How does a protein loop hold on to a surface where oily side chains sit right beside charged ones? Covering nonpolar groups is usually favorable, but covering a charge strips away its water, and the binder has to offer something in return. That is the problem at this site on a DUF3990 domain-containing protein from Bacteroidales, where strands bearing valine, isoleucine and aromatic residues are bordered by helices and loops carrying acidic and basic groups.

The target sequence, which may be one domain of the protein, is: MIRLYHGSNMAIEQIDLSRSKRGKDFGQGFYLNANPDQAMEMAIRTARFMNEGQPPLSCFDFDETKADKARLHIKVFTDYSEEWAEFVVMNRKNASDIPAHSYDIVIGPIADDTVGVQIRRYMMGYLSAAALVEELKFKGNHAVQYFFGTHRAIEILKHIEL

The binder is a nanobody (VHH) that starts as: EVQLLESGGGLVQAGDSLRLSCAASGRTSSIQAYGWFRQAPGKEREFVAAIRWSDGSTYYADSVKGRFTISRDNAKNTVYLQMNSLKPEDTAIYYCAANTEPGLYAALIQGLYDYWGQGTQVTVSS

Computed backbone of the complex, before any changes:
Amino acid sequence: MIRLYHGSNMAIEQIDLSRSKRGKDFGQGFYLNANPDQAMEMAIRTARFMNEGQPPLSCFDFDETKADKARLHIKVFTDYSEEWAEFVVMNRKNASDIPAHSYDIVIGPIADDTVGVQIRRYMMGYLSAAALVEELKFKGNHAVQYFFGTHRAIEILKHIEL
Amino acid sequence: EVQLLESGGGLVQAGDSLRLSCAASGRTSSIQAYGWFRQAPGKEREFVAAIRWSDGSTYYADSVKGRFTISRDNAKNTVYLQMNSLKPEDTAIYYCAANTEPGLYAALIQGLYDYWGQGTQVTVSS
Repeated sequence: MIRLYHGSNMAIEQIDLSRSKRGKDFGQGFYLNANPDQAMEMAIRTARFMNEGQPPLSCFDFDETKADKARLHIKVFTDYSEEWAEFVVMNRKNASDIPAHSYDIVIGPIADDTVGVQIRRYMMGYLSAAALVEELKFKGNHAVQYFFGTHRAIEILKHIEL
Repeated sequence: EVQLLESGGGLVQAGDSLRLSCAASGRTSSIQAYGWFRQAPGKEREFVAAIRWSDGSTYYADSVKGRFTISRDNAKNTVYLQMNSLKPEDTAIYYCAANTEPGLYAALIQGLYDYWGQGTQVTVSS
């Protein structure tokens, strides 16, 4: 059992996958972080035009053993890699409602603003895949995001009232 | 602080077995998982195996499943990697690492390992 956090401009009462944005690193879905400080930082950025209160942070328990026993398709990227970069590029380019992959859960390093710049340089042909990976390992913060892309995946999560 | 010291590397022939040891010392109470990683010449460091300290759950890269076994001795504060049916492609520097991040899948993620040993060379000749 691990605790994961979601930060946004609004408290999450129900997870609705149909309302998530396209073109994100691991696709359209629900993104969580095990680090509450990183999730809070995201919530503050999202709510910056609302100066009256603390931005909402939603908390979920993730039963990893239950996910494994349910035989969910789970992808874990062990580090920044050419495979990770190609996966992120594929998902970022996907403007359609059809997912670019069939994983229920994806776990891997974050593509923050610094990492995103290097990914765009790679997409434009200014970096080789090997050079991109070296840049990501040097500049990346190694923070990890947990992506839940299907209703089966969402059913594993338990919303926790703080 | 946590210090990790690998031993047991060497030169062996294909098909042989070898056992690596990793002795942990210092503030080991915060450690959630120990892992073995390897780096072959000219390649990126890759995950080999991990053991979660709380319940002894084990995880393996597909390339080593059925051949390698990670284990622990709590009394000695030591983690082992038993490597059977060794192949030339197993030739690498093997690193022991420790991770303080809770969670099953966190044990697989190299960037979450804060403590690393110096490495021990394993060479498998054909």

Residues are numbered sequentially along each chain, not by an antibody scheme. All structures and outcomes here come from computational prediction, and none has been confirmed by experiment.

At the start, the binder's CDR3 loop makes most of the contact, running from the target's E64 across V76 and V144 to T78 and D79, while framework residue E44 forms a salt bridge with the target's K137. Every mutation below falls in CDR3. Each design is compared with the parent sequence, meaning the best one so far.

When Q110A is applied, contact with the target should strengthen. The glutamine's hydrogen bond to the target's D79 disappears, but alanine still rests against D79 and keeps the backbone-to-backbone hydrogen bond with T78. Elsewhere, the binder's E44 leaves K137 for the target's S81 and E82, and its Y105 loses touch with F62. The side-chain bond to D79 seems dispensable, though the contacts do not clearly explain the gain. Q110A joins the parent sequence.

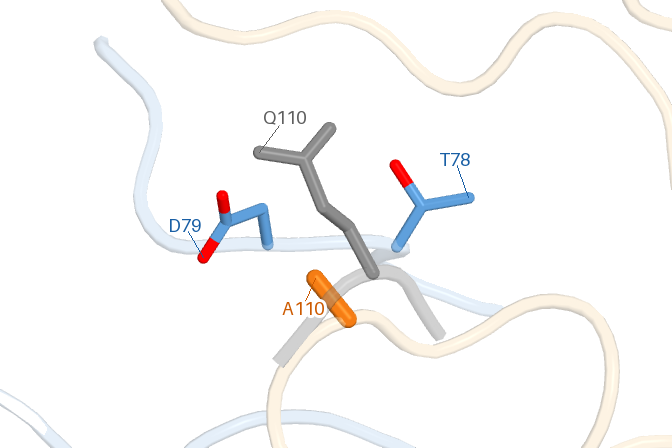
Q110A beside the target's T78 and D79, with the old side chain in gray, the new one in orange and target residues in blue. The close-ups each come from a single predicted structure, whose polar contacts are dashed; the discussion ignores those that don't recur across predictions.

With L108Y and G111R on the binder, predicted binding is down. Leucine 108 sits against the target's V76, whereas tyrosine only grazes V76 and T78. Arginine 111 reaches much farther than glycine, lying against the target's Y80 and hydrogen bonding to the backbone of K137 and N141. The new polar bonds may not make up for the looser nonpolar contact, but either mutation could be responsible.

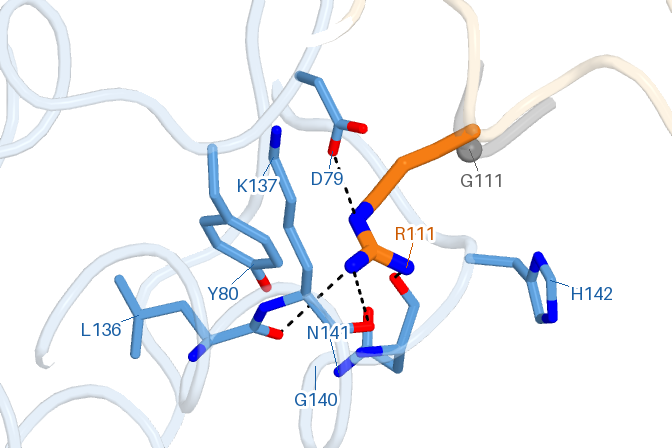
G111R among target residues including Y80, K137, N141 and H142.

Against the target, the I109T variant is predicted to perform worse than the parent sequence. Isoleucine 109 spans the target's V76, I107 and V144. Threonine is also branched, but smaller and polar, and it contacts T78 instead as the binder takes a different pose. This suggests that nonpolar bulk here helps seat the loop on the strands.

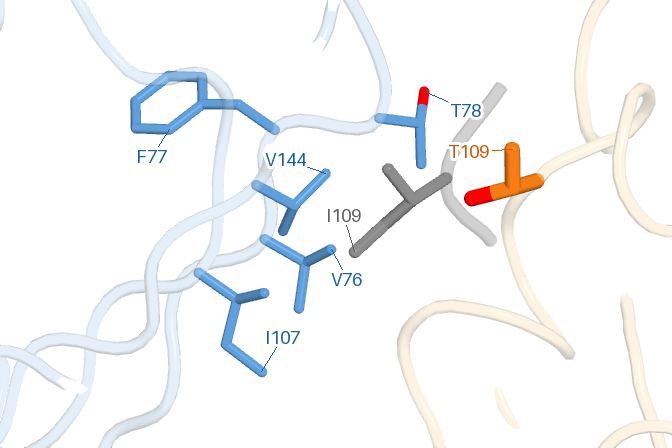
I109T with the target's V76, T78, I107 and V144.

Applying E101N should strengthen the interaction. Residue 101 is peripheral: glutamate only brushes the target's A34, and asparagine brushes A34 and I2. The new contacts appear elsewhere, with the binder's L112 meeting the target's Y146 and its W116 hydrogen bonding to N141. Removing a negative charge near a site with several acidic residues may help, or the loop may simply settle differently. E101N is carried forward.

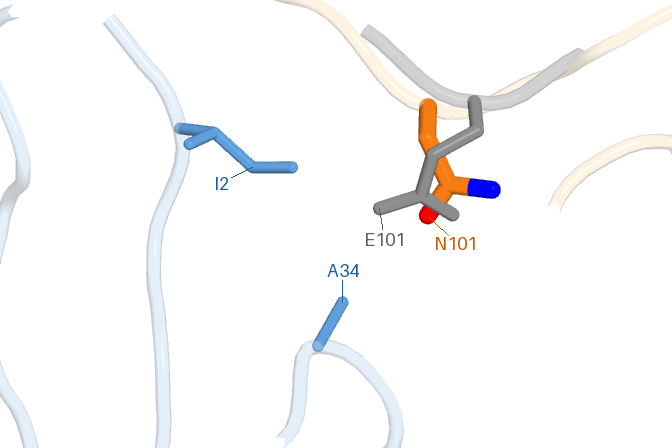
E101N near the target's I2 and A34.

Y105F leaves predicted binding about level. In the parent sequence, tyrosine 105 lies against the target's E64, I74, V76 and I107 and hydrogen bonds to D68. Phenylalanine lacks the hydroxyl for that bond, but keeps the other contacts, including a backbone hydrogen bond to E64, and adds F62. The ring therefore seems to matter more than the hydroxyl. The parent keeps its tyrosine.

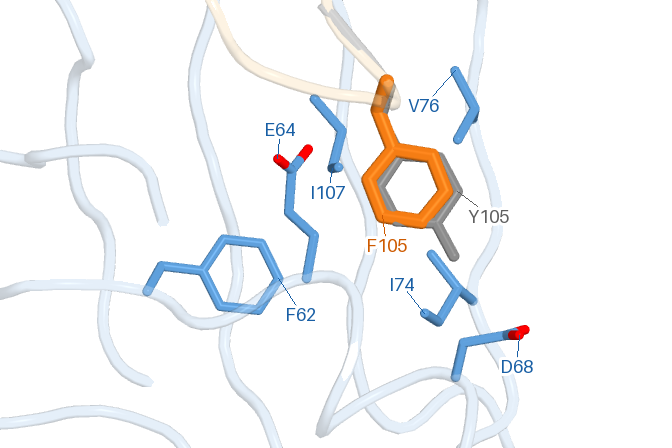
Y105F with the target's F62, E64, D68, I74, V76 and I107.

The design carrying L104I and G111I is predicted to outperform the parent sequence. Isoleucine 104 does what leucine did, touching the target's E64 and bonding to it through the backbone. At 111, a backbone hydrogen bond to H142 gives way to side-chain contact with the target's Y80, P109, H142 and V144. The pose shifts too: the binder's Y105 trades D68 for F62, I109 trades I107 for T78, and L112 leaves Y146. Filling the space beside the former glycine is a plausible source of the gain, although neither mutation is tested alone. Both enter the parent sequence.

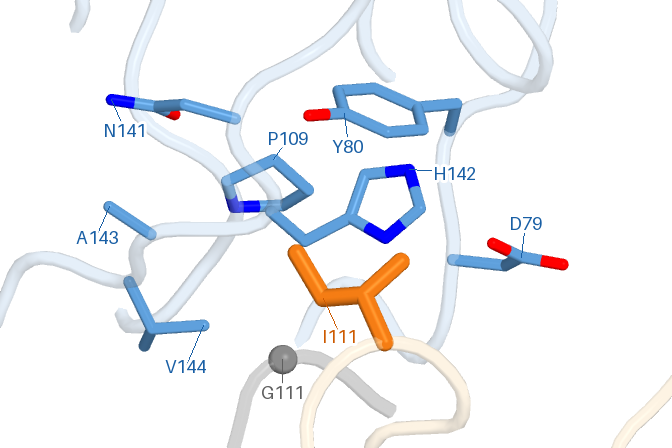
G111I with the target's Y80, P109, H142 and V144.

With I111L, the modelled interaction should persist largely unchanged. Leucine covers the same target residues as isoleucine, Y80, P109, H142 and V144, and also touches D79. This hollow appears to accept either branching pattern in a nonpolar side chain of this size. Isoleucine stays.

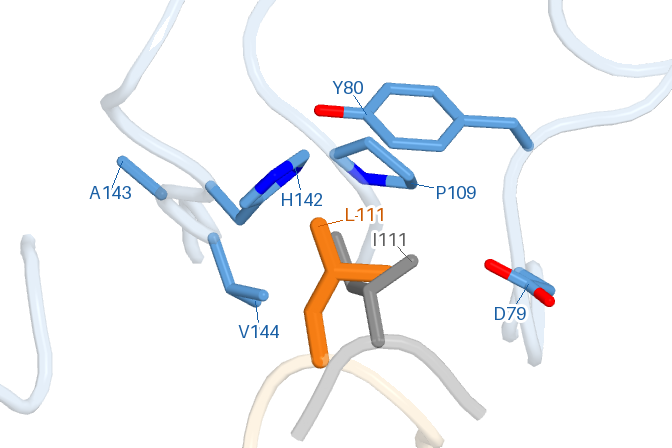
I111L with the target's D79, Y80, P109, H142 and V144.

I104K and L112W together send predicted binding far down. Lysine 104 keeps the contacts with the target's E64 and adds a salt bridge to D68. Tryptophan 112 extends beyond V144 to A34 and Y146, while the binder's I109 loses T78. On paper the interface looks richer, so the contacts do not account for the drop. The bulky ring might strain the loop, or the lysine might pay too much to shed its water, but this design cannot separate the two.

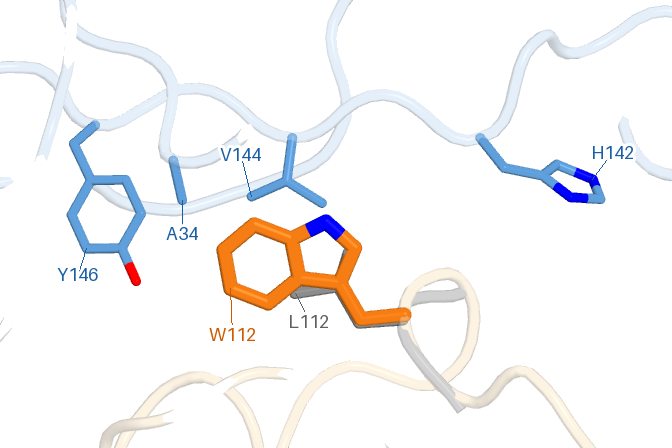
L112W with the target's A34, H142, V144 and Y146.

The A110K variant is expected to do worse than the parent sequence. Lysine keeps alanine's backbone bond to the target's T78 and gains a salt bridge with D79, but it also brings a positive charge close to the target's K137. The binder's E44 returns to K137, abandoning S81 and E82. Repulsion may offset the new pairing, and, as with the original glutamine, a polar bond to D79 brings no evident reward.

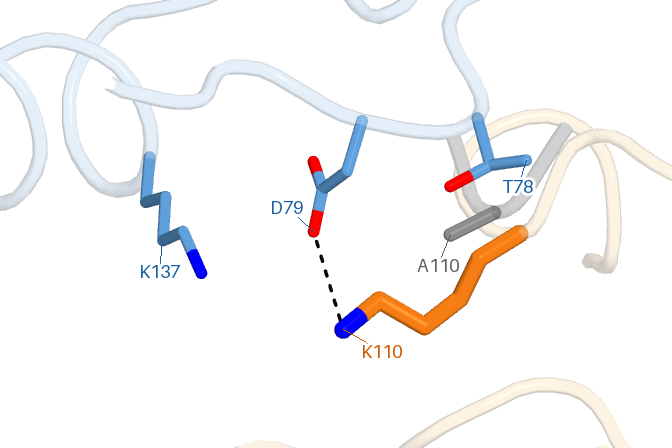
A110K with the target's T78, D79 and K137.

When A110Y is applied, predicted binding should hold about steady. Tyrosine makes the same backbone bond to the target's T78 and the same contact with D79, while the binder's framework R45 settles against D79 and K137. There is evidently room for a large side chain at 110, so size alone is unlikely to explain the lysine result. The parent retains alanine.

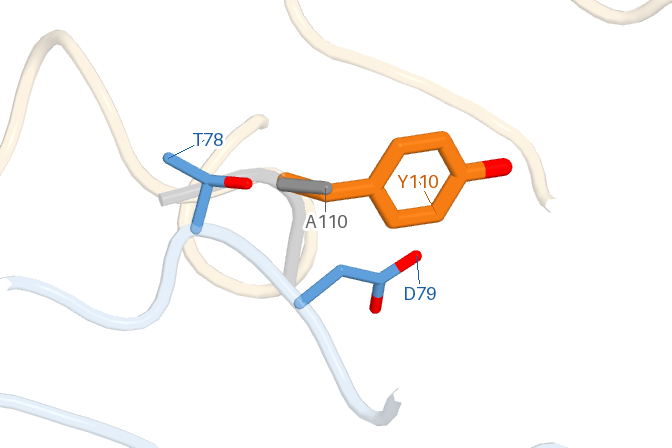
A110Y beside the target's T78 and D79.

With L108D on the binder, predicted binding falls steeply. The model no longer places the nanobody with confidence, so there are no new contacts to interpret. Leucine covers the target's V76, and a short, charged aspartate is probably a poor substitute against that nonpolar side chain.

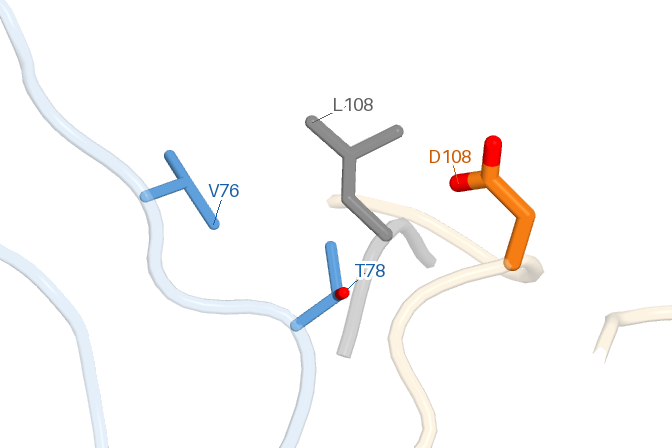
L108D and the target's V76 and T78.

The L108E variant is also predicted to fare worse than the parent sequence. Glutamate only skims the target's V76 and T78, where leucine sits snugly against V76. Its longer chain may let the charge stay nearer water, which would explain a milder loss than with aspartate. Tyrosine, aspartate and glutamate all fail to reproduce the leucine's contact, pointing to a preference for an aliphatic side chain here.

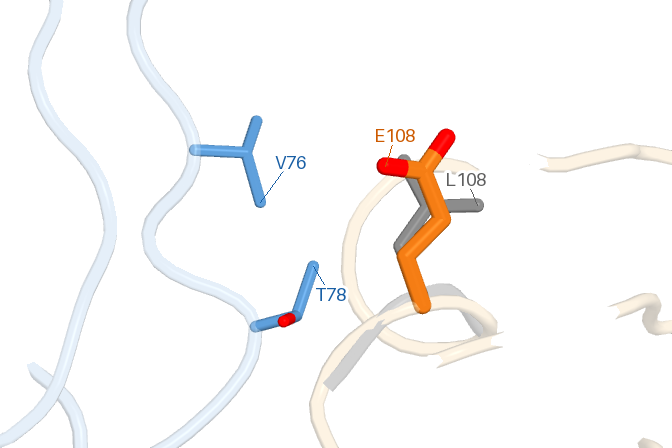
L108E and the target's V76 and T78.

When Y105D and I109P are applied, the modelled interaction should weaken greatly. No reliable binding arrangement emerges. The design removes both the ring that covers the target's F62, I74, V76 and I107 and the isoleucine that covers V76, T78 and V144. Aspartate would put a negative charge near the target's E64, and proline restricts the backbone, so either or both could be to blame.

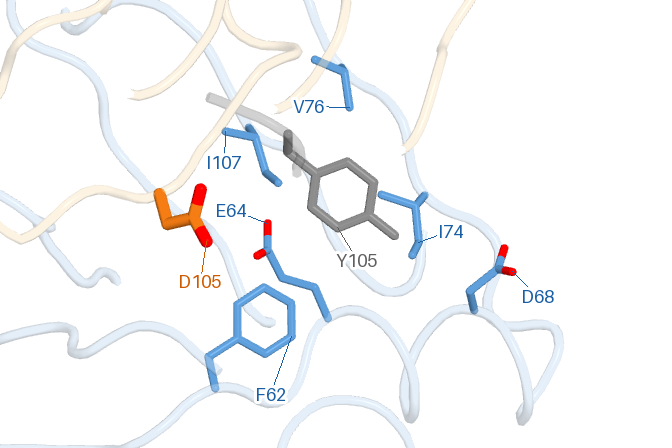
Y105D, laid onto the parent's pose, with the target's F62, E64, D68, I74, V76 and I107.

I111R on its own takes predicted binding down. Arginine still touches the target's Y80 and H142, but gives up isoleucine's contacts with the target's P109 and V144. Together with the tolerated leucine, this suggests that the nonpolar part of the hollow is worth filling and that a long, charged side chain fills it poorly.

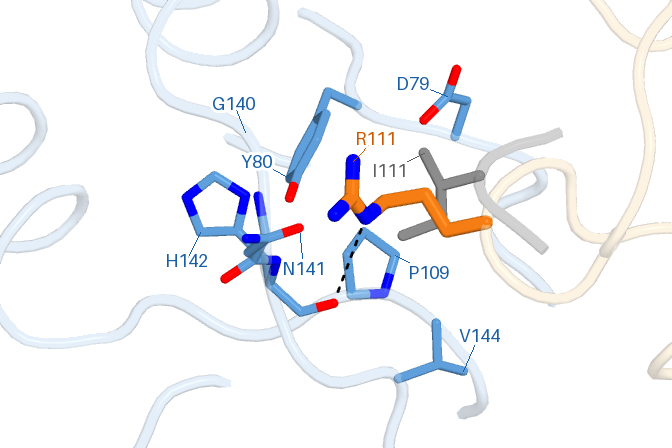
I111R with the target's Y80, P109, H142 and V144.

The design combining Y105W and I109V is predicted to perform on par with the parent sequence. Tryptophan keeps the tyrosine's contacts and extends to the target's A67 and D68. Valine, a carbon smaller than isoleucine, now only brushes V76, T78, V144 and their neighbors. A gain at one position might cancel a loss at the other, or both might be neutral. Neither mutation is kept.

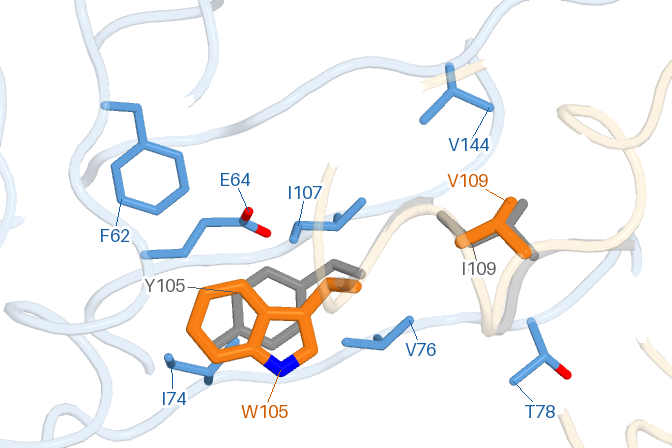
Y105W and I109V with the target's F62, E64, I74, V76, T78, I107 and V144.

Under P102V, the predicted interaction should stay much as it is. Proline and valine alike make only glancing contact with the target's I2. The position appears to contribute little directly, and the loop does not seem to depend on proline's rigidity. The parent is unchanged.

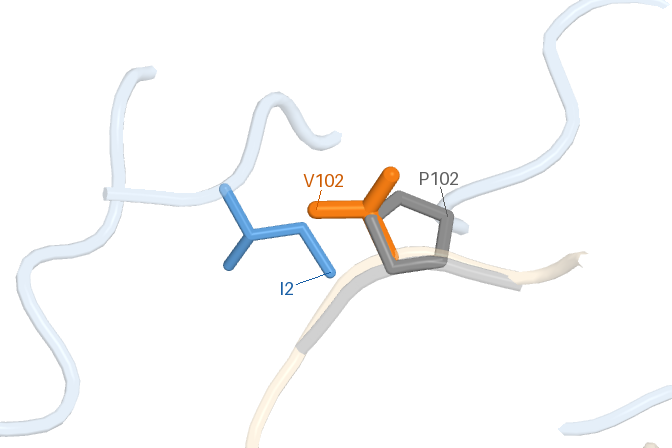
P102V near the target's I2.

With L112M on the binder, predicted binding is flat. Methionine rests against the target's V144 just as leucine does, and the binder's I109 regains contact with I107. A flexible nonpolar side chain of similar size seems to serve equally well, and leucine remains.

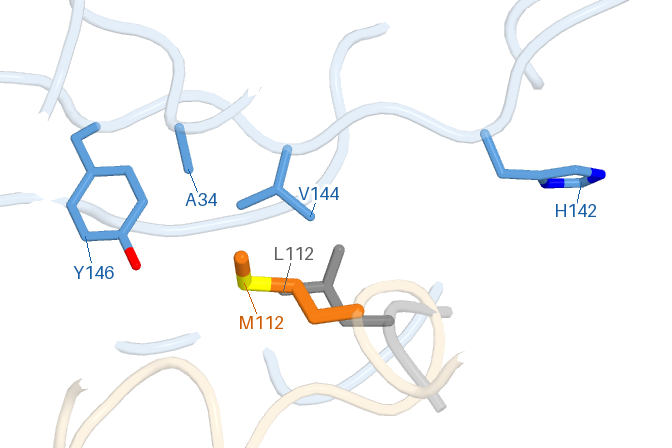
L112M with the target's A34, H142, V144 and Y146.

The best design overall carries E101N, L104I, Q110A and G111I. It is predicted to bind far better than the starting nanobody, with a confidently modelled interface in which framework residues also take part: F47 touches the target's T78, R45 forms a salt bridge with D79, and E44 meets S81 and E82.

Its sequence is: EVQLLESGGGLVQAGDSLRLSCAASGRTSSIQAYGWFRQAPGKEREFVAAIRWSDGSTYYADSVKGRFTISRDNAKNTVYLQMNSLKPEDTAIYYCAANTNPGIYAALIAILYDYWGQGTQVTVSS

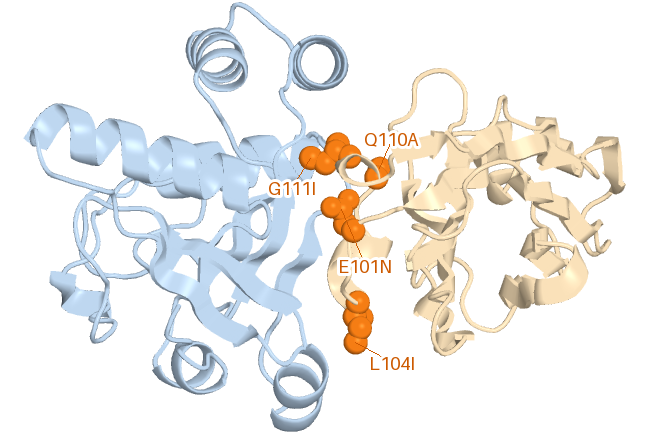
The final complex, with the target in pale blue, the binder in pale orange and the side chains that differ from the start as orange spheres.

What the predictions favor against this target is a largely nonpolar CDR3 face, held by backbone hydrogen bonds from binder position 104 and 105 to the target's E64 and from 110 to T78. They favor an aromatic ring at 105 over the target's F62, I74, V76 and I107, leucine at 108 against V76, and isoleucine at 109 across V76 and V144. Position 111 does well with isoleucine or leucine among the target's Y80, P109, H142 and V144, and 112 with leucine or methionine beside V144. Toward the edges, alanine or tyrosine suits 110, asparagine is preferred to glutamate at 101, and 102 accepts proline or valine.

The predictions disfavor acidic residues at 108, threonine at 109, lysine at 110 and arginine at 111. The pairs L108Y with G111R, I104K with L112W, and Y105D with I109P are also best avoided, although the blame within each is unresolved. The target's acidic rim invites salt bridges, but the designs that add a lysine to reach it are predicted to bind less well, so the better bet is to keep its nonpolar center closely covered.